Changes to a nanobody designed against toluene monooxygenase

Target, toluene monooxygenase from a Rhodocyclaceae bacterium (possibly a single domain): MSAFPFISNFQGDFLLQLVVSDVNANMDEVAESAAYHSVGRRVAPQPGKIVRVRKAGEADFFPRQLKVADSGLKPMDCLEFIFANPE

Starting nanobody (VHH): QVQLVESGGALVQPGGSLRLSCAASGFIDDLKLVRWYRQAPGKEREWVAGMLSGSSITSYEDSVKGRFTISRDDARNTVYLQMNSLKPEDTAVYYCNVLQRREYWGQGTQVTVSS

Folding the sequences together gives this model.
């Protein structure tokens, strides 16, 4: 297993978090890891929403099933995590 | 606006030590993340070390763990990278990066490790 450290900029969180995921994780799994450190702590849960992932400064979200290893992300990149409706 | 100036890069022999400095100026408020990157000739810029503000949690790329130490002096608005047991493969331009509301980069300082 190959560790992938990144900086989480989670919607509604005033703190950045250092989060470690796996390069074989897909974006939903990355979002779950980031949410663990923010949601229910400094960020209120939003039932019925999913969490989407994008590279900080970019407009488009990664496909939910895209693996980190296939994304072009580099260690310690800053990722944005945004609550969104399922679809 | 934040401006960053790195200094301390030099030519050193293998096994030597250097301390890089990154002086921040301008409006300094709530630096959330400080990182050091390096770029060797012909390679992509790669992350070396990072420090989260407030918690002082630090992280290092595997090849530098135990040899490099990131630190900061808030009174001087300066970030440091202490580099020990330097190797030829550490030769690169070193850049500091900070995140406040946006990312800011310095212009880099050259480190050359050669006999």

The site is largely hydrophobic, with target P5, I7, Q17, L18 and C78 in strands and F14, L15, L16, K74, P75 and M76 in loops. Both chains are numbered sequentially, without an antibody numbering scheme. All structures and outcomes here are computed, not measured, and real binding may differ.

In the starting nanobody's CDR1, K32 lies against target L16, L33 meets target I7, and R35 hydrogen bonds to the target backbone at M76. L52 in CDR2 rests on target I7, Q17 and L18. From the framework, W47 covers target M76 and E44 forms a salt bridge with target K74. Each mutant is built on and compared with the template, the best design so far. Changes are always to the nanobody.

Mutant 1, L31->I/K32->I/S56->D, is predicted to bind worse. L31 in CDR1 and S56 in CDR2 have no lasting hold on the target, so K32, on target L16, is the only one giving up a steady contact. The mutant cannot be placed with confidence, and the three effects cannot be separated.

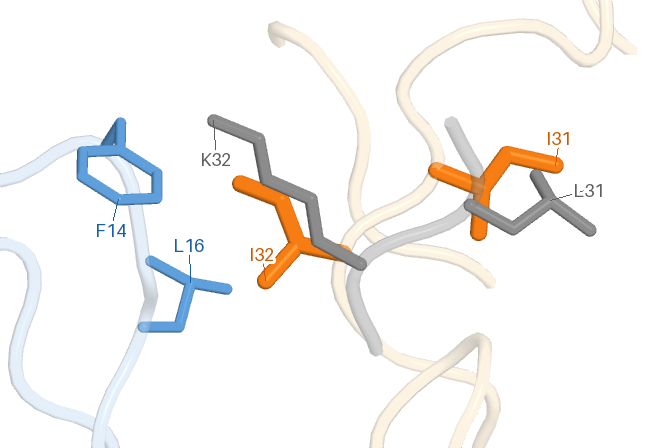
K32->I and L31->I overlaid on the template's pose near target F14 and L16, with old side chains gray, new ones orange and target residues blue. Throughout, dashed lines are the polar contacts of just the one model drawn; the discussion ignores those that don't recur across predictions.

Mutant 2, L33->H/G50->I/L99->F, underperforms in silico. It puts a polar ring where L33 meets target I7, and adds bulk at G50 (CDR2) and L99 (CDR3), which only graze target M76 and L16 respectively. No reliable pose emerges; lost hydrophobic contact and crowding are both possible causes.

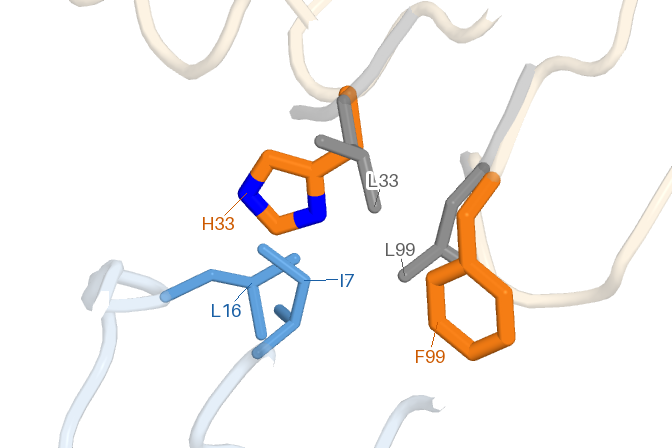
L33->H and L99->F overlaid on the template's pose, with target I7 and L16.

Mutant 3 carries K32->I alone, and predicted binding is weaker, again with an uncertain pose. Isoleucine might seem a natural partner for target L16, but lysine's long, flexible chain can also lie against a leucine, and a shorter, branched residue apparently cannot stand in for it.

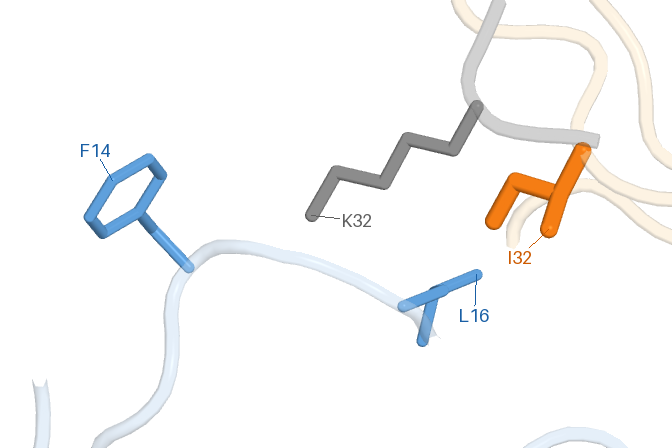
K32->I, with target F14 and L16.

In mutant 4, R35->Y is predicted to be damaging. Arginine reaches the target backbone at M76, and a rigid tyrosine probably cannot offer a hydrogen bond in the same geometry. The model finds no convincing binding mode.

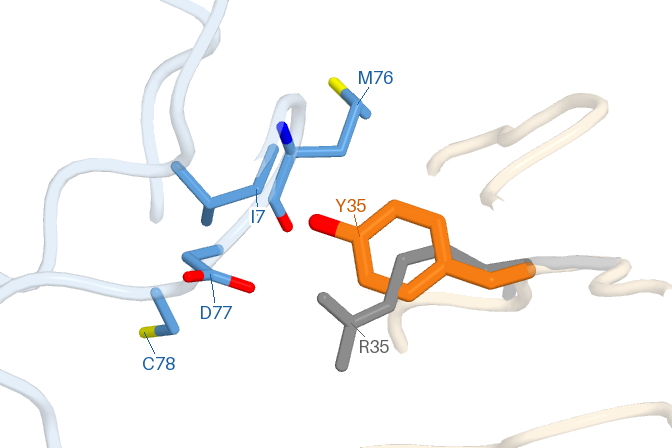
R35->Y overlaid on the template's pose, with target I7, M76, D77 and C78.

With G50->Q in mutant 5, the modelled interface deteriorates. Glycine only brushes target M76, and the glutamine version has no dependable placement. There may be little room for a side chain here, which would also fit the isoleucine in mutant 2.

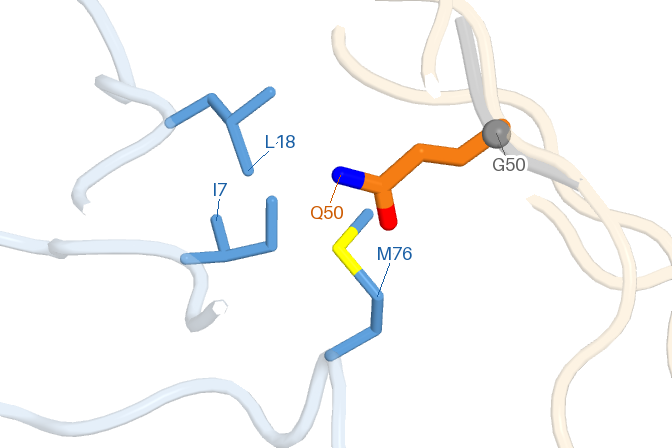
G50->Q overlaid on the template's pose, with target I7, L18 and M76.

Mutant 6, R35->F/L52->I/S59->L, is predicted to bind worse. Phenylalanine cannot donate R35's hydrogen bond to target M76, isoleucine reshapes the contact with target I7, Q17 and L18, and leucine enlarges a CDR2 serine at the fringe of L18. The pose is unresolved. Losing R35 could be enough, given mutant 4.

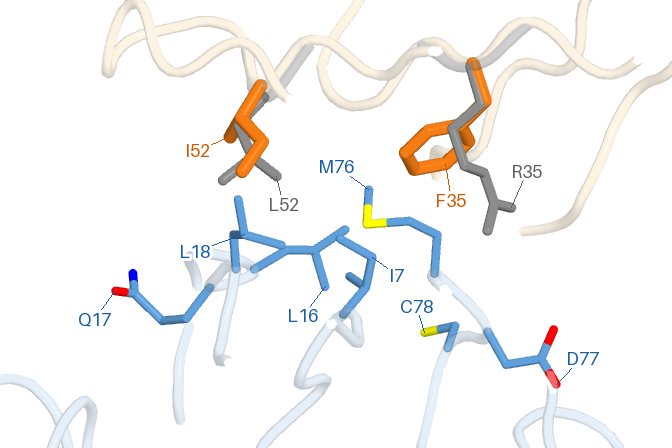
L52->I and R35->F overlaid on the template's pose, with target I7, L16, Q17, L18, M76, D77 and C78.

Mutant 7, I57->L, underperforms in silico. I57 in CDR2 makes only glancing contact with target L18, yet moving its branch point leaves the complex uncertain. The contacts do not explain this.

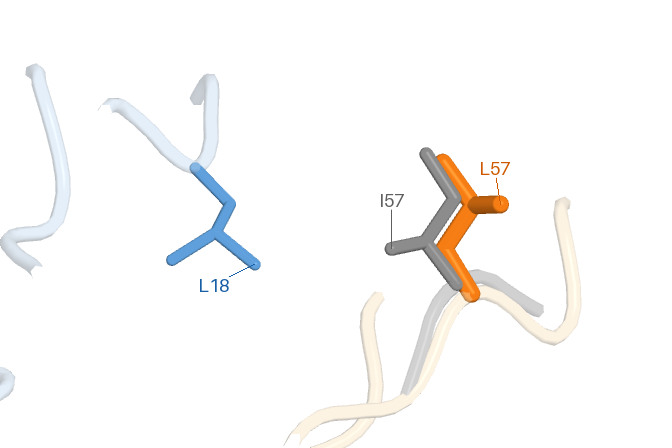
I57->L overlaid on the template's pose, with target L18.

For mutant 8, L31->F/L33->W/L52->M, predicted binding is far stronger. Position 31, previously without a steady partner, now lays a phenyl ring against target F14 and L15, and its backbone hydrogen bonds to the backbone of target L16. Where L33 met target I7, W33 spreads over I7, L16, L18 and M76 and also hydrogen bonds to the L16 backbone. M52 gives up the leucine's contacts and settles on target L15.

Unchanged residues gain too: K32 hydrogen bonds to the target backbone at F14, and L99 reaches target I7. The likely lesson is that broad aromatic side chains cover this hydrophobic surface while hydrogen bonds fix the loop in register, though no single change can take the credit. All three are carried forward in the new template.

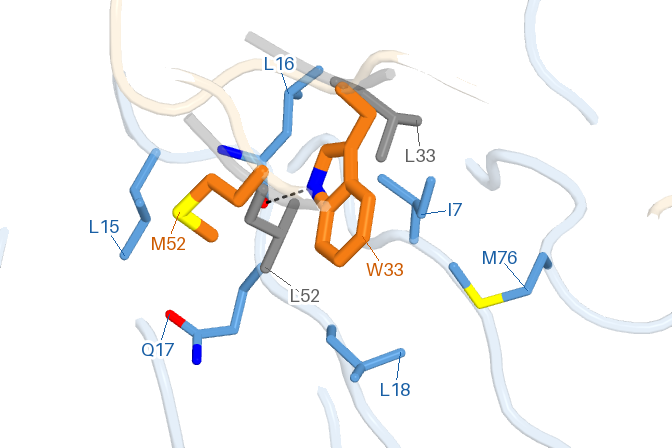
L33->W and L52->M, with target I7, L15, L16, Q17, L18 and M76.

Mutant 9, F31->I/W33->L/L99->I, is predicted to bind much worse. It removes both new aromatics and alters L99, which in this template sits against target I7, L16 and C78. No trustworthy pose remains. All three replacements are hydrophobic, suggesting that size and shape matter as well as greasiness.

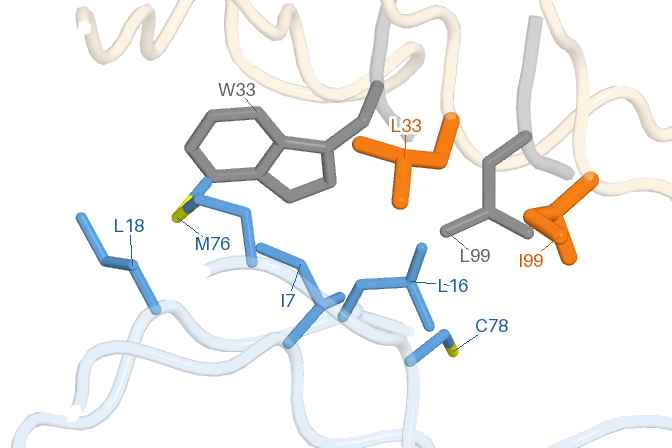
W33->L and L99->I, with target I7, L16, L18, M76 and C78.

In mutant 10, F31->I/S59->T/L99->Y, the modelled interface deteriorates sharply. The ring on target F14 and L15 is gone, S59, now against target M76, gains a methyl group, and a larger, partly polar residue replaces L99. W33 is retained but does not secure a clear pose.

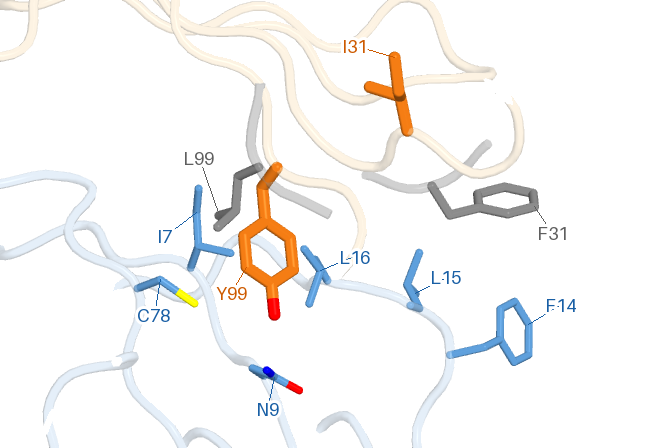
L99->Y and F31->I overlaid on the template's pose, with target I7, N9, F14, L15, L16 and C78.

K32->D, mutant 11, is predicted to be highly damaging. The short, acidic side chain keeps neither the lysine's hydrogen bond to target F14 nor its contact with L16. The loss spreads: F31 lets go of target F14 and its backbone bond to L16, and M52 leaves target L15. Nanobody R101 picks up hydrogen bonds to target N9 and the backbone of D13, but these do not compensate. K32 seems to hold its neighbours in place.

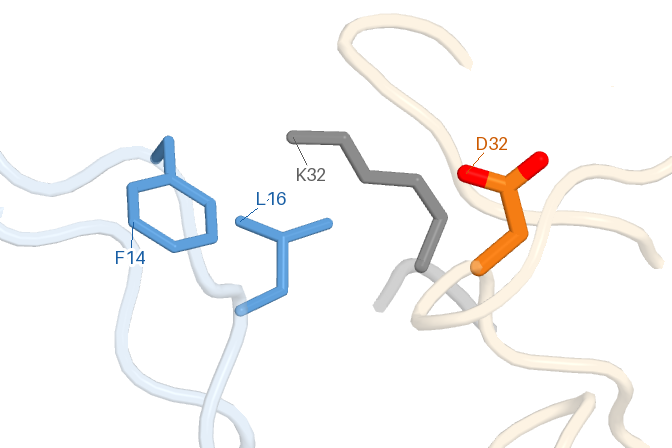
K32->D, with target F14 and L16.

Mutant 12, F31->M/L99->R/Q100->S, underperforms by a wide margin in silico. A flexible chain replaces the ring on target F14 and L15, a charge enters the patch at target I7, L16 and C78, and Q100 in CDR3, which skims L16, is shortened. With no settled pose, the loss cannot be apportioned.

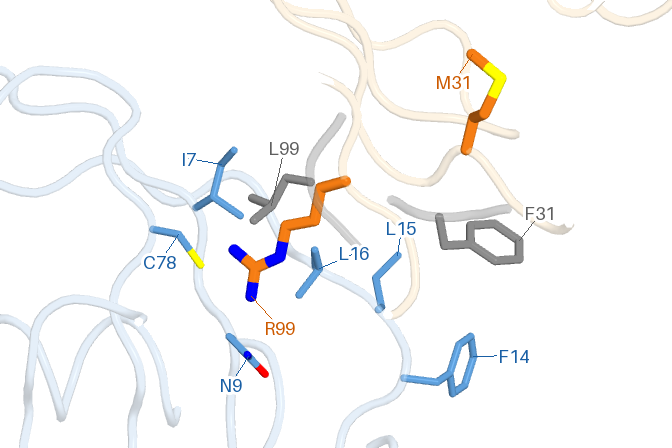
L99->R and F31->M overlaid on the template's pose, with target I7, N9, F14, L15, L16 and C78.

Predicted binding is far weaker for mutant 13, F31->L/I57->S/L99->F. Position 31 reverts to leucine, position 57 turns small and polar beside target L18, and a ring takes L99's place. The model cannot position this mutant reliably. Every replacement of F31 so far has come with a change at L99, so their costs are entangled.

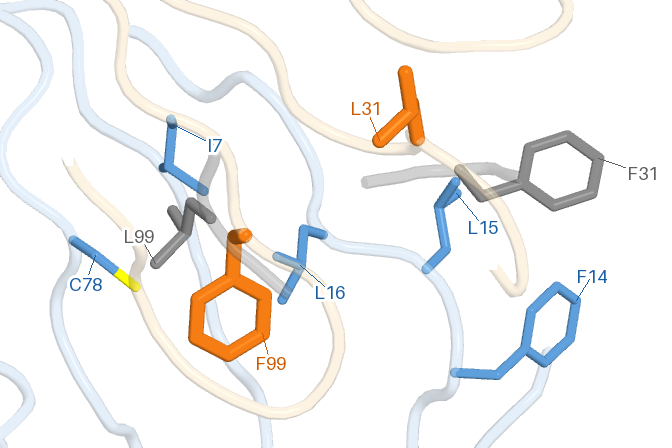
L99->F and F31->L overlaid on the template's pose, with target I7, F14, L15, L16 and C78.

Mutant 14, L99->R alone, is predicted to bind much worse. Even with F31 and W33 intact, the pose becomes doubtful. A long, charged side chain is probably a poor match for target I7, L16 and C78, and this change could by itself account for mutant 12.

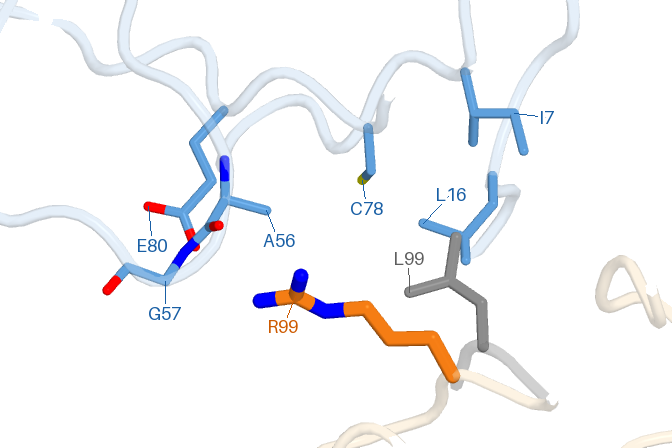
L99->R overlaid on the template's pose, with target I7, L16, A56, G57, C78 and E80.

Mutant 15, K32->M, underperforms in silico, though less severely than the aspartate. Methionine has much of lysine's length but no amino group, and it makes no steady contact with the target. Again F31 loses target F14 and its backbone bond to L16, and M52 loses target L15. Together with the isoleucine and aspartate, this suggests that the position needs both lysine's reach and its charged tip.

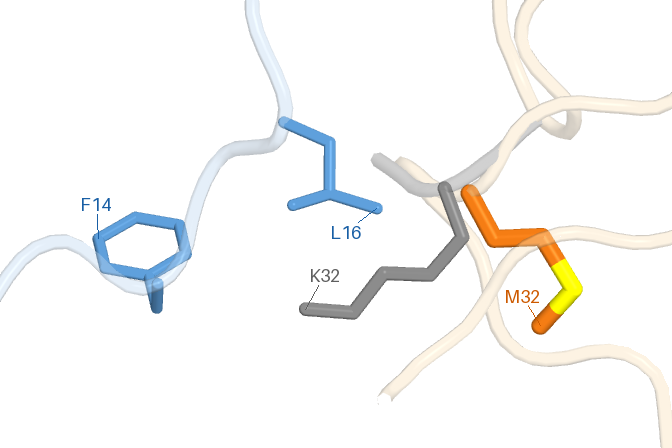
K32->M, with target F14 and L16.

With S59->H in mutant 16, the modelled interface improves. Serine rests on target M76, while histidine keeps that contact and extends to P5 and L18. The flat ring probably covers surface that serine is too small to reach. Leucine and threonine were tried here only alongside other changes, so they say little about the position. H59 is kept.

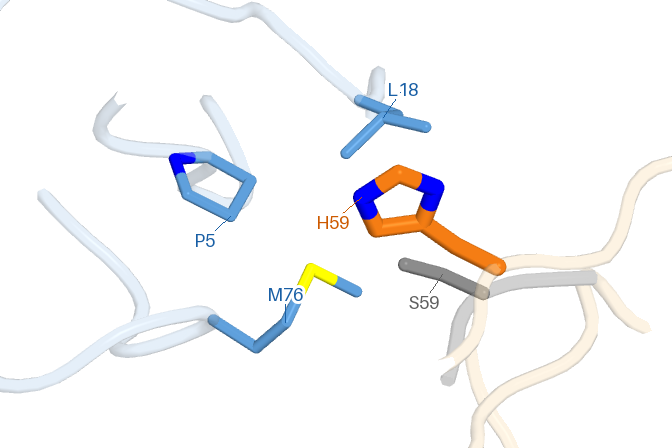
S59->H, with target P5, L18 and M76.

The best design is mutant 16, which differs from the start by L31->F/L33->W/L52->M/S59->H. It has a confidently modelled interface and is predicted to bind far better than the starting nanobody.

Final sequence: QVQLVESGGALVQPGGSLRLSCAASGFIDDFKWVRWYRQAPGKEREWVAGMMSGSSITHYEDSVKGRFTISRDDARNTVYLQMNSLKPEDTAVYYCNVLQRREYWGQGTQVTVSS

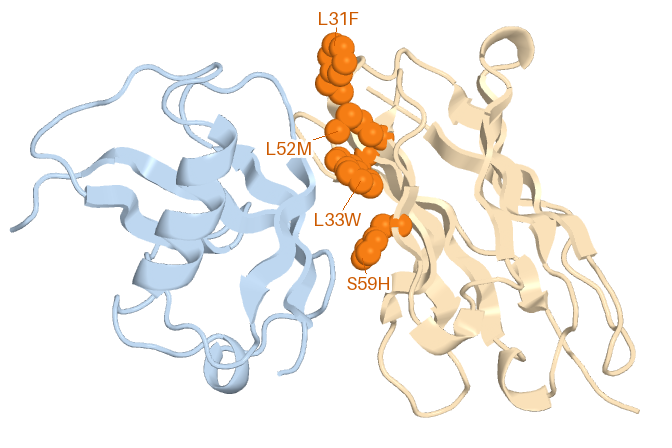
The final complex, with the target pale blue, the nanobody pale orange and the side chains that differ from the start as orange spheres.

For this target, the predictions favor close hydrophobic cover anchored by hydrogen bonds to its backbone. Nanobody CDR1 carries much of the interface: aromatic F31 on target F14 and L15, large W33 across target I7, L16, L18 and M76, and the long, positively charged K32 and R35 bonding to the target backbone at F14 and M76. Around these, the favored design has flexible M52 on target L15, a histidine ring at 59 on target P5, L18 and M76, and leucine at 99 on target I7, L16 and C78. Framework W47 on target M76 and the E44 salt bridge to target K74 persist but were never varied.

The predictions argue against hydrophobic or acidic replacements for K32, aromatics in place of R35, arginine at 99, glutamine at 50 and leucine at 57. Aliphatic residues at 31 and 33 also look less suitable than the aromatics, though that evidence comes only from combined changes.